A phenylalanine on a helix, with a methionine and a serine close by, marks the binding site considered here on the bacterial NADH:ubiquinone oxidoreductase 24 kD subunit. A 68-residue minibinder lies across this site with its second and third helices. All structures and outcomes below are computed predictions, untested by experiment.

Target sequence: MKHEIVICMGSSCFARGNRKHLLMIEQYLADHGLSESVVLTGSRCEDQCRCGPNIRIDGQLYGDINGERLLELLSRHLAG

Starting binder: SHMSYKELERRILEKFESLARQGIISQDWVDSAMRAIEILYKTTGDADFIFEIFQLMHDEFVAEAEAQ

Predicted structure:
Amino acid sequence: MKHEIVICMGSSCFARGNRKHLLMIEQYLADHGLSESVVLTGSRCEDQCRCGPNIRIDGQLYGDINGERLLELLSRHLAG
Amino acid sequence: SHMSYKELERRILEKFESLARQGIISQDWVDSAMRAIEILYKTTGDADFIFEIFQLMHDEFVAEAEAQ
């Protein structure tokens, strides 16, 4: 079973924090032994950047992401 | 033809270092972007896809700077 995380790589989202969020996600997956069960990829911005930074997890779009909220979402979606 | 990871890294670094020399982005930004490319390549194995995303990002920075 694989999960998917898609990070908006538009210049606004990336500059506003998704660059750092990508690093946090990679570390979280490594720390929890999930690197093989999660596909982490990037996408072009689809005009939702003013509600960003945006991240999609298992098809669900989340905006206004910060580090604390990101960890909550990762725990919610990836906790087995 | 498929781009190698080393070619992806070289091409993107060249583009973003140029923007940093122009003051459009910081060196910290460039360093973080190159780490992101490594992570994305590890999970996708698709250098051409990653190059396309980062090329578009570069073009957005250039366009924004020219509009000022």

Each round makes one substitution in the template, the best binder so far, and only an improvement replaces it.

## Round 1: E60L

Binder E60, on helix 3, packs against target S11 and hydrogen-bonds to its side chain and backbone. The E60L variant is predicted to be a worse binder than the template. It cannot be placed reliably on the target, probably because a leucine side chain cannot make those hydrogen bonds.

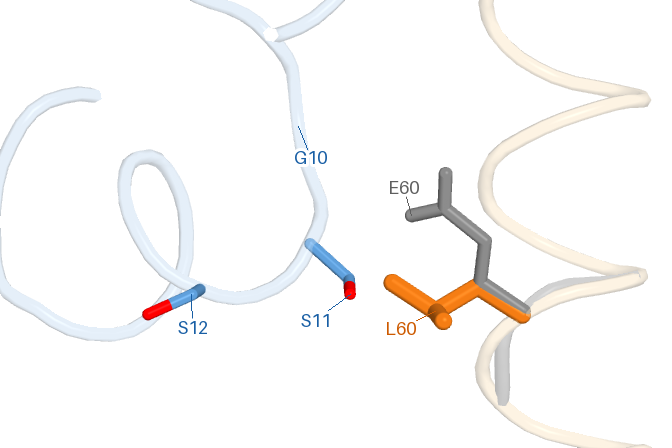
E60L laid onto the template's pose, with the old side chain gray, the new one orange, and target G10, S11 and S12 blue. In every panel, a dashed line is a polar contact in that particular model; a bond that most other predictions lack is treated as absent in the text.

## Round 2: F49Q

Binder F49, on helix 3, only grazes target T41 and G42. Introducing F49Q has essentially no effect on predicted binding. Glutamine still brushes T41, and new packing appears elsewhere while binder E52 loses its salt bridge to target R44. Position 49 seems peripheral, and the template keeps F49.

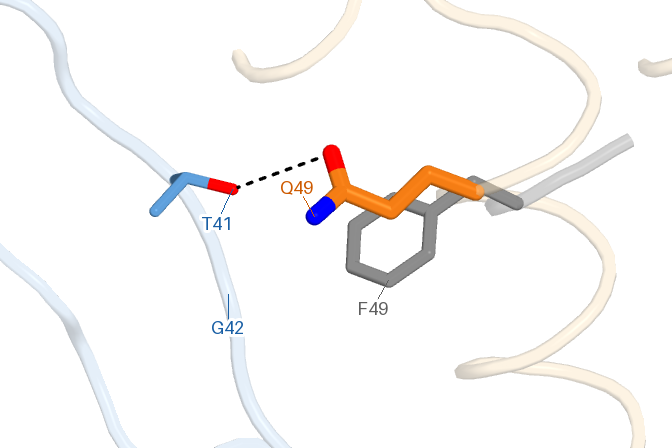
F49Q beside target T41 and G42.

## Round 3: D28H

Binder D28, on helix 2, lightly touches target R19. Modelled engagement of the target wanes with D28H. No dependable pose emerges, but a negative charge near the arginine may help even without close contact.

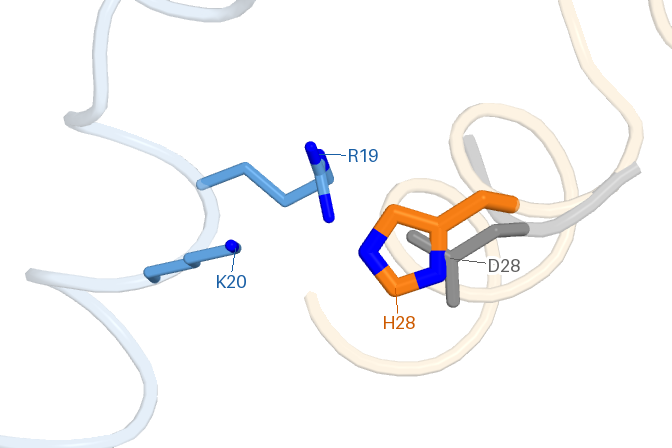
D28H laid onto the template's pose, near target R19 and K20.

## Round 4: F61L

Binder F61, on helix 3, rests against target S11. The F61L variant is predicted to bind better than the template. Leucine keeps that contact, while binder W29, S32 and I53 gain packing on target A15, F14 and G42, respectively, and S32 loses its hydrogen bond to target R19. The smaller side chain may let both helices settle more snugly. F61L joins the template.

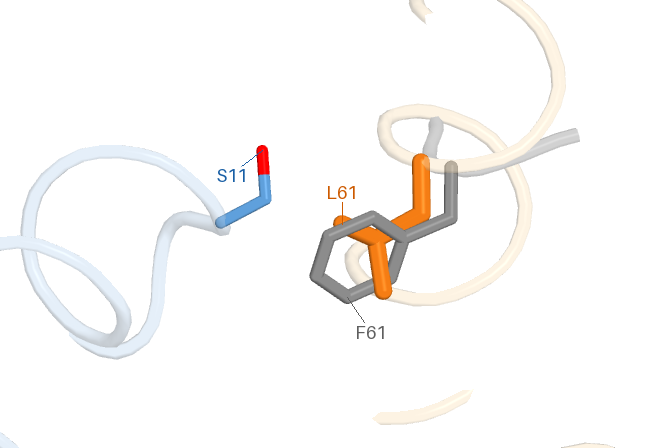
F61L beside target S11.

## Round 5: I39R

Binder I39, on helix 2, packs against target L22 and E26. In this binder, I39R impairs predicted binding. Arginine forms a salt bridge with target E26, hydrogen-bonds to target S35 and reaches target L29 and L40. However, the binder shifts, and its W29 leaves target F14 and A15. The new polar contacts apparently do not repay the lost packing.

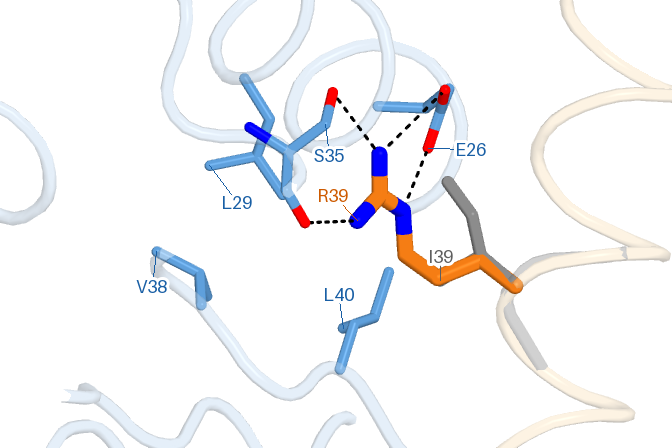
I39R with the old binder laid onto the new pose, among target E26, L29, S35 and L40.

## Round 6: E60T

Binder E60 still holds target S11 through hydrogen bonds. With E60T, computed engagement weakens. The variant's placement is uncertain. Threonine can hydrogen-bond, but is probably too short to span the gap that glutamate bridges.

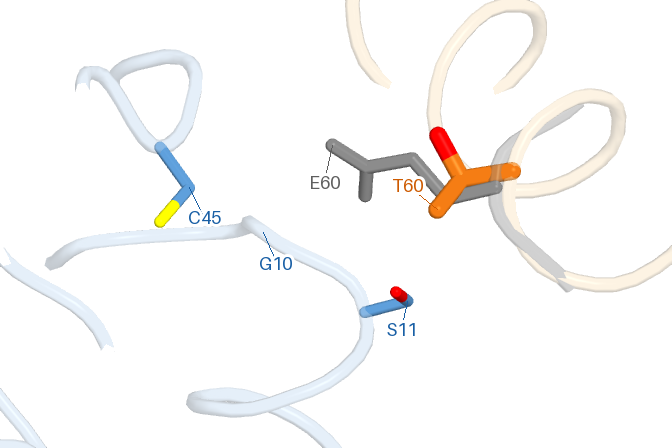
E60T near target G10, S11 and C45.

## Round 7: E60L

Leucine again replaces binder E60, the partner of target S11, now in a template carrying L61. This variant is predicted to be a far worse binder, and it finds no convincing pose. Taken together, leucine and threonine suggest that the position needs both reach and a hydrogen-bonding tip.

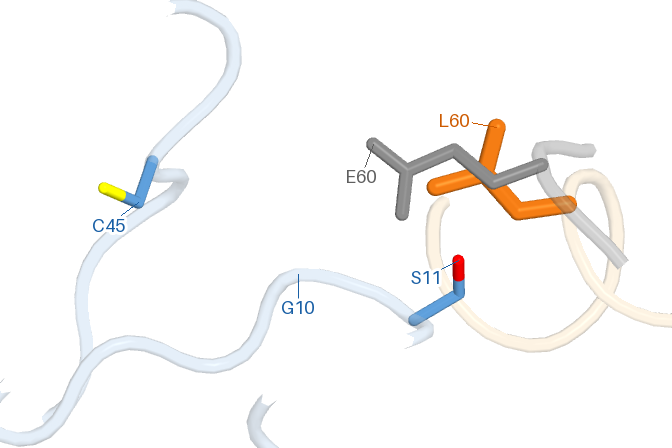
E60L near target G10, S11 and C45.

## Round 8: M57E

Binder M57, on helix 3, nestles against target M9, S11 and F14. Introducing M57E impairs modelled binding. Glutamate only skims target F14 and R19, the binder moves, and its W29 loses target F14 and A15. The likely cause is the cost of burying a charge in a largely nonpolar patch.

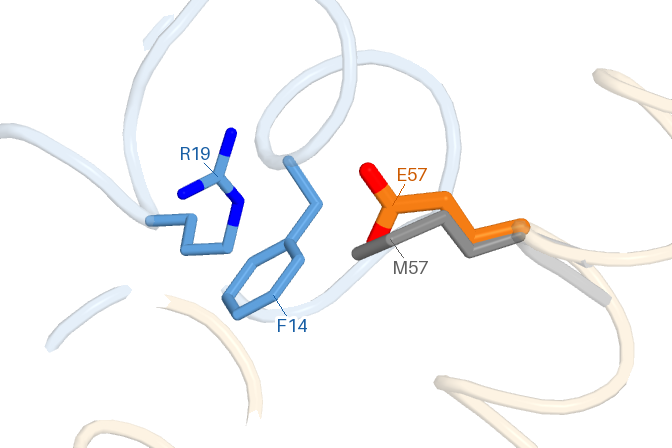
M57E with the old binder laid onto the new pose, near target F14 and R19.

## Round 9: I39Y

Tyrosine takes the place of binder I39, which lies against target L22 and E26. Predicted engagement falls sharply. There is no trustworthy pose to inspect, but the rigid ring may be too bulky to fit against the target helix.

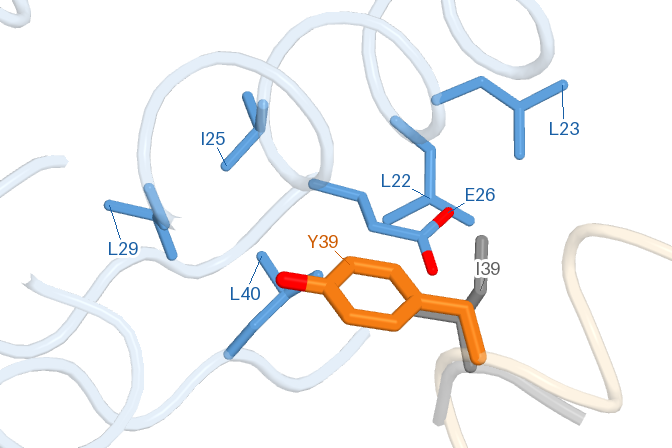
I39Y among target L22, L23, E26 and their neighbours.

## Round 10: I39W

Tryptophan now replaces binder I39 at the same contact with target L22 and E26. The variant is expected to bind far worse than the template, and its position on the target is unresolved. Arginine, tyrosine and tryptophan are all larger than isoleucine, which suggests limited room. Flexible arginine perhaps suffers least because it can bend away.

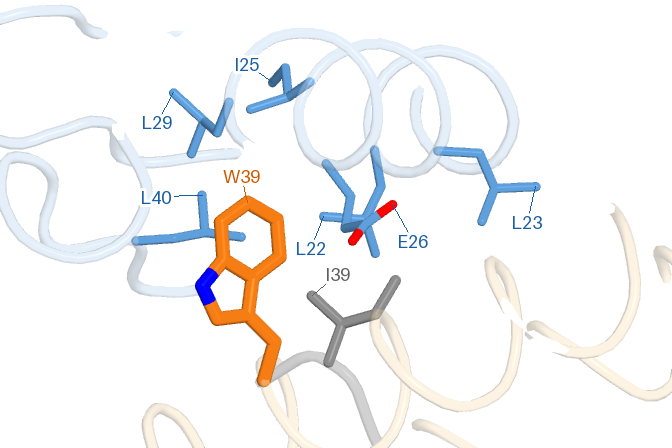
I39W among target L22, L23, E26 and their neighbours.

## Round 11: F54Y

Binder F54, on helix 3, leans on target M9. F54Y severely impairs predicted binding, leaving no well-defined complex. Tyrosine adds only a hydroxyl, which may be buried without a partner or may crowd the binder's own core.

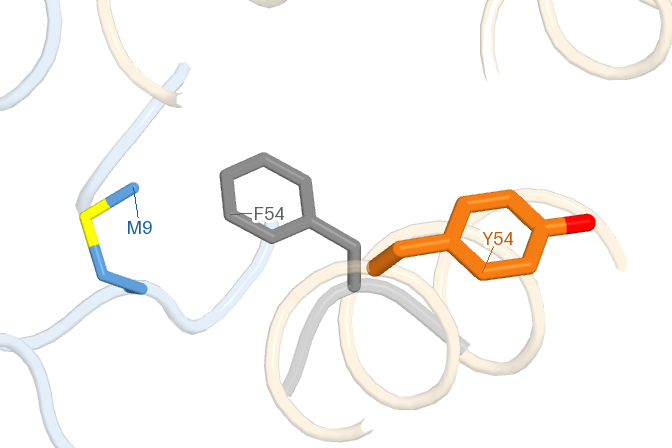
F54Y beside target M9.

## Round 12: L61H

Binder L61 packs against target S11. Modelled engagement declines with L61H. Histidine hardly reaches S11, binder W29 and S32 lose their packing on target A15 and F14, and binder D28 loses a salt bridge to target R19. An aliphatic side chain seems to fit here better than either ring tried.

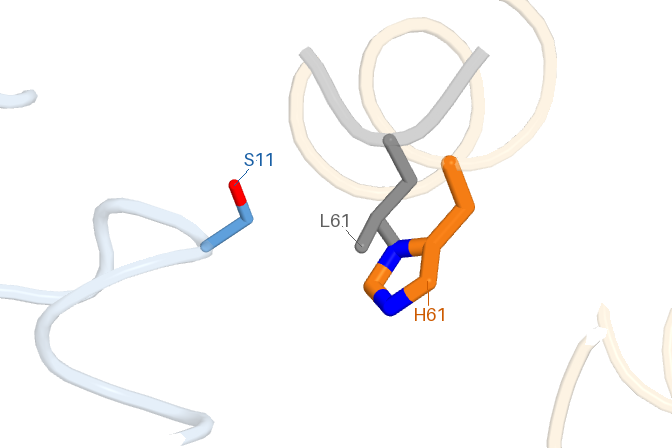
L61H beside target S11.

## Round 13: K42N

Binder K42, on helix 2, forms a salt bridge with target E26. The K42N variant is predicted to be about as good a binder as the template. Asparagine makes no lasting target contact, so the bridge probably contributes little, as is common where water competes for the charges. The template keeps K42.

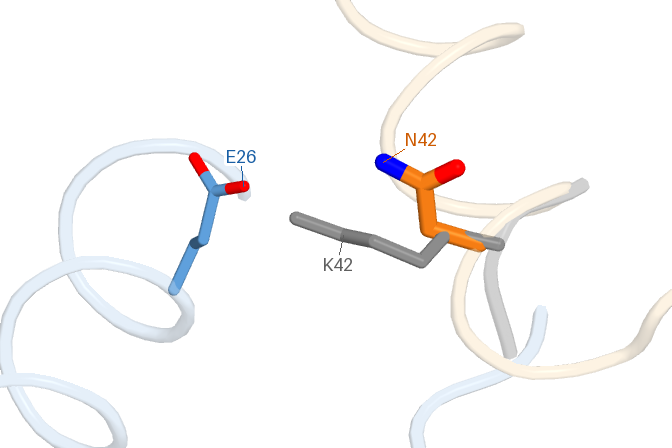
K42N near target E26.

## Round 14: A33V

Binder A33, on helix 2, touches target F14. Introducing A33V greatly improves predicted binding. Valine also sits against F14, while binder A36 gives up its contact there. Binder W29 gains target S11, and binder L40 gains target L40. The extra methyl groups plausibly fill spare room beside the aromatic ring. A33V joins the template.

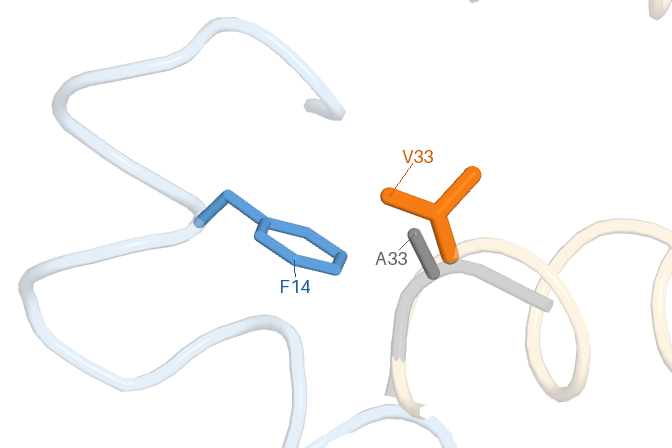
A33V beside target F14.

## Round 15: I53Q

Binder I53, on helix 3, packs against target M9, G42 and S43. Computed engagement drops steeply with I53Q. That packing gives way to a hydrogen bond from the glutamine's backbone to target R44, and binder W29 and S32 lose target S11 and F14, respectively. The position appears to need nonpolar bulk.

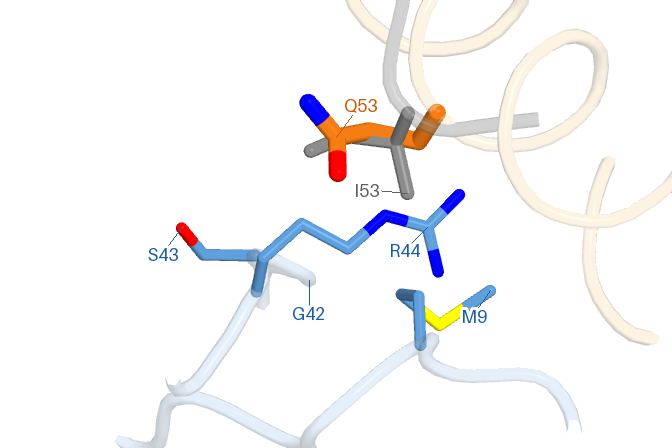
I53Q among target M9, G42, S43 and R44.

## Round 16: T43S

Binder T43, on helix 2, touches L40 on a target strand and hydrogen-bonds to its backbone. The T43S variant is predicted to be a better binder than the template. Serine retains the hydroxyl and both interactions, so the contacts do not explain the gain. T43S joins the template.

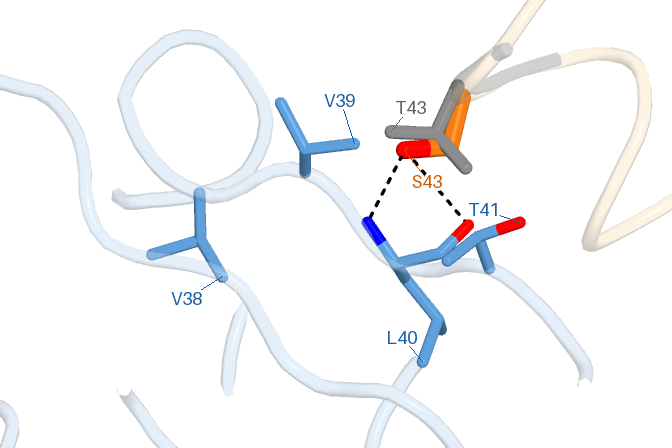
T43S beside target V38, V39, L40 and T41.

## Round 17: W29Y

Binder W29, on helix 2, spreads over target S11, F14, A15 and R19. W29Y strongly impairs modelled binding. Tyrosine retains only F14, although binder A36 regains contact with that residue. A single ring probably cannot cover the surface that the indole does, and W29 stays.

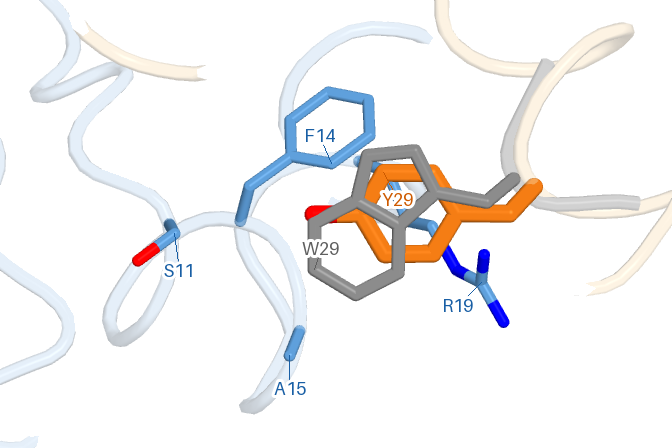
W29Y among target S11, F14, A15 and R19.

## What the target wants

The best design carries A33V/T43S/F61L. It is predicted to bind far better than the start, with a confidently modelled interface.

Final binder: SHMSYKELERRILEKFESLARQGIISQDWVDSVMRAIEILYKSTGDADFIFEIFQLMHDELVAEAEAQ

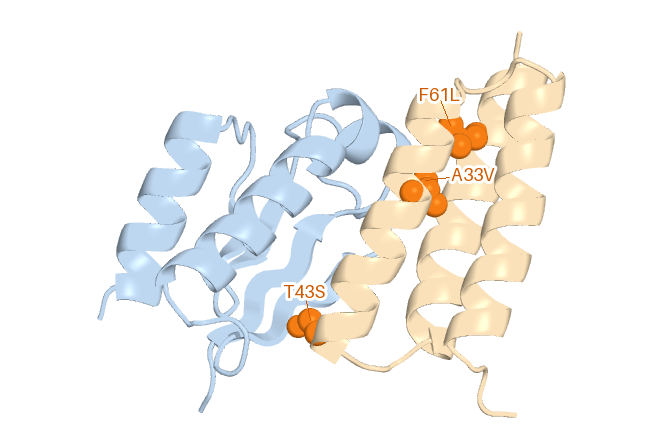
The final complex, with the target pale blue, the binder pale orange and the side chains of A33V/T43S/F61L as orange spheres.

The predictions favor close nonpolar packing around target F14 and M9. On the binder, this means a broad tryptophan at 29, valine at 33, isoleucine at 53, phenylalanine at 54 and methionine at 57. Moderate aliphatic side chains suit the flanks, with isoleucine at 39 against target L22 and leucine at 61 against target S11.

The favored polar groups are a long glutamate at binder position 60 for target S11, a small serine at 43 for the backbone of target L40, and an aspartate at 28 near target R19. Binder positions 42 and 49 each tolerate the one substitution tried. The predictions argue against larger residues at 39, a smaller ring at 29, added polarity at 53, 54, 57 or 61, and removing the carboxylate at 28 or 60.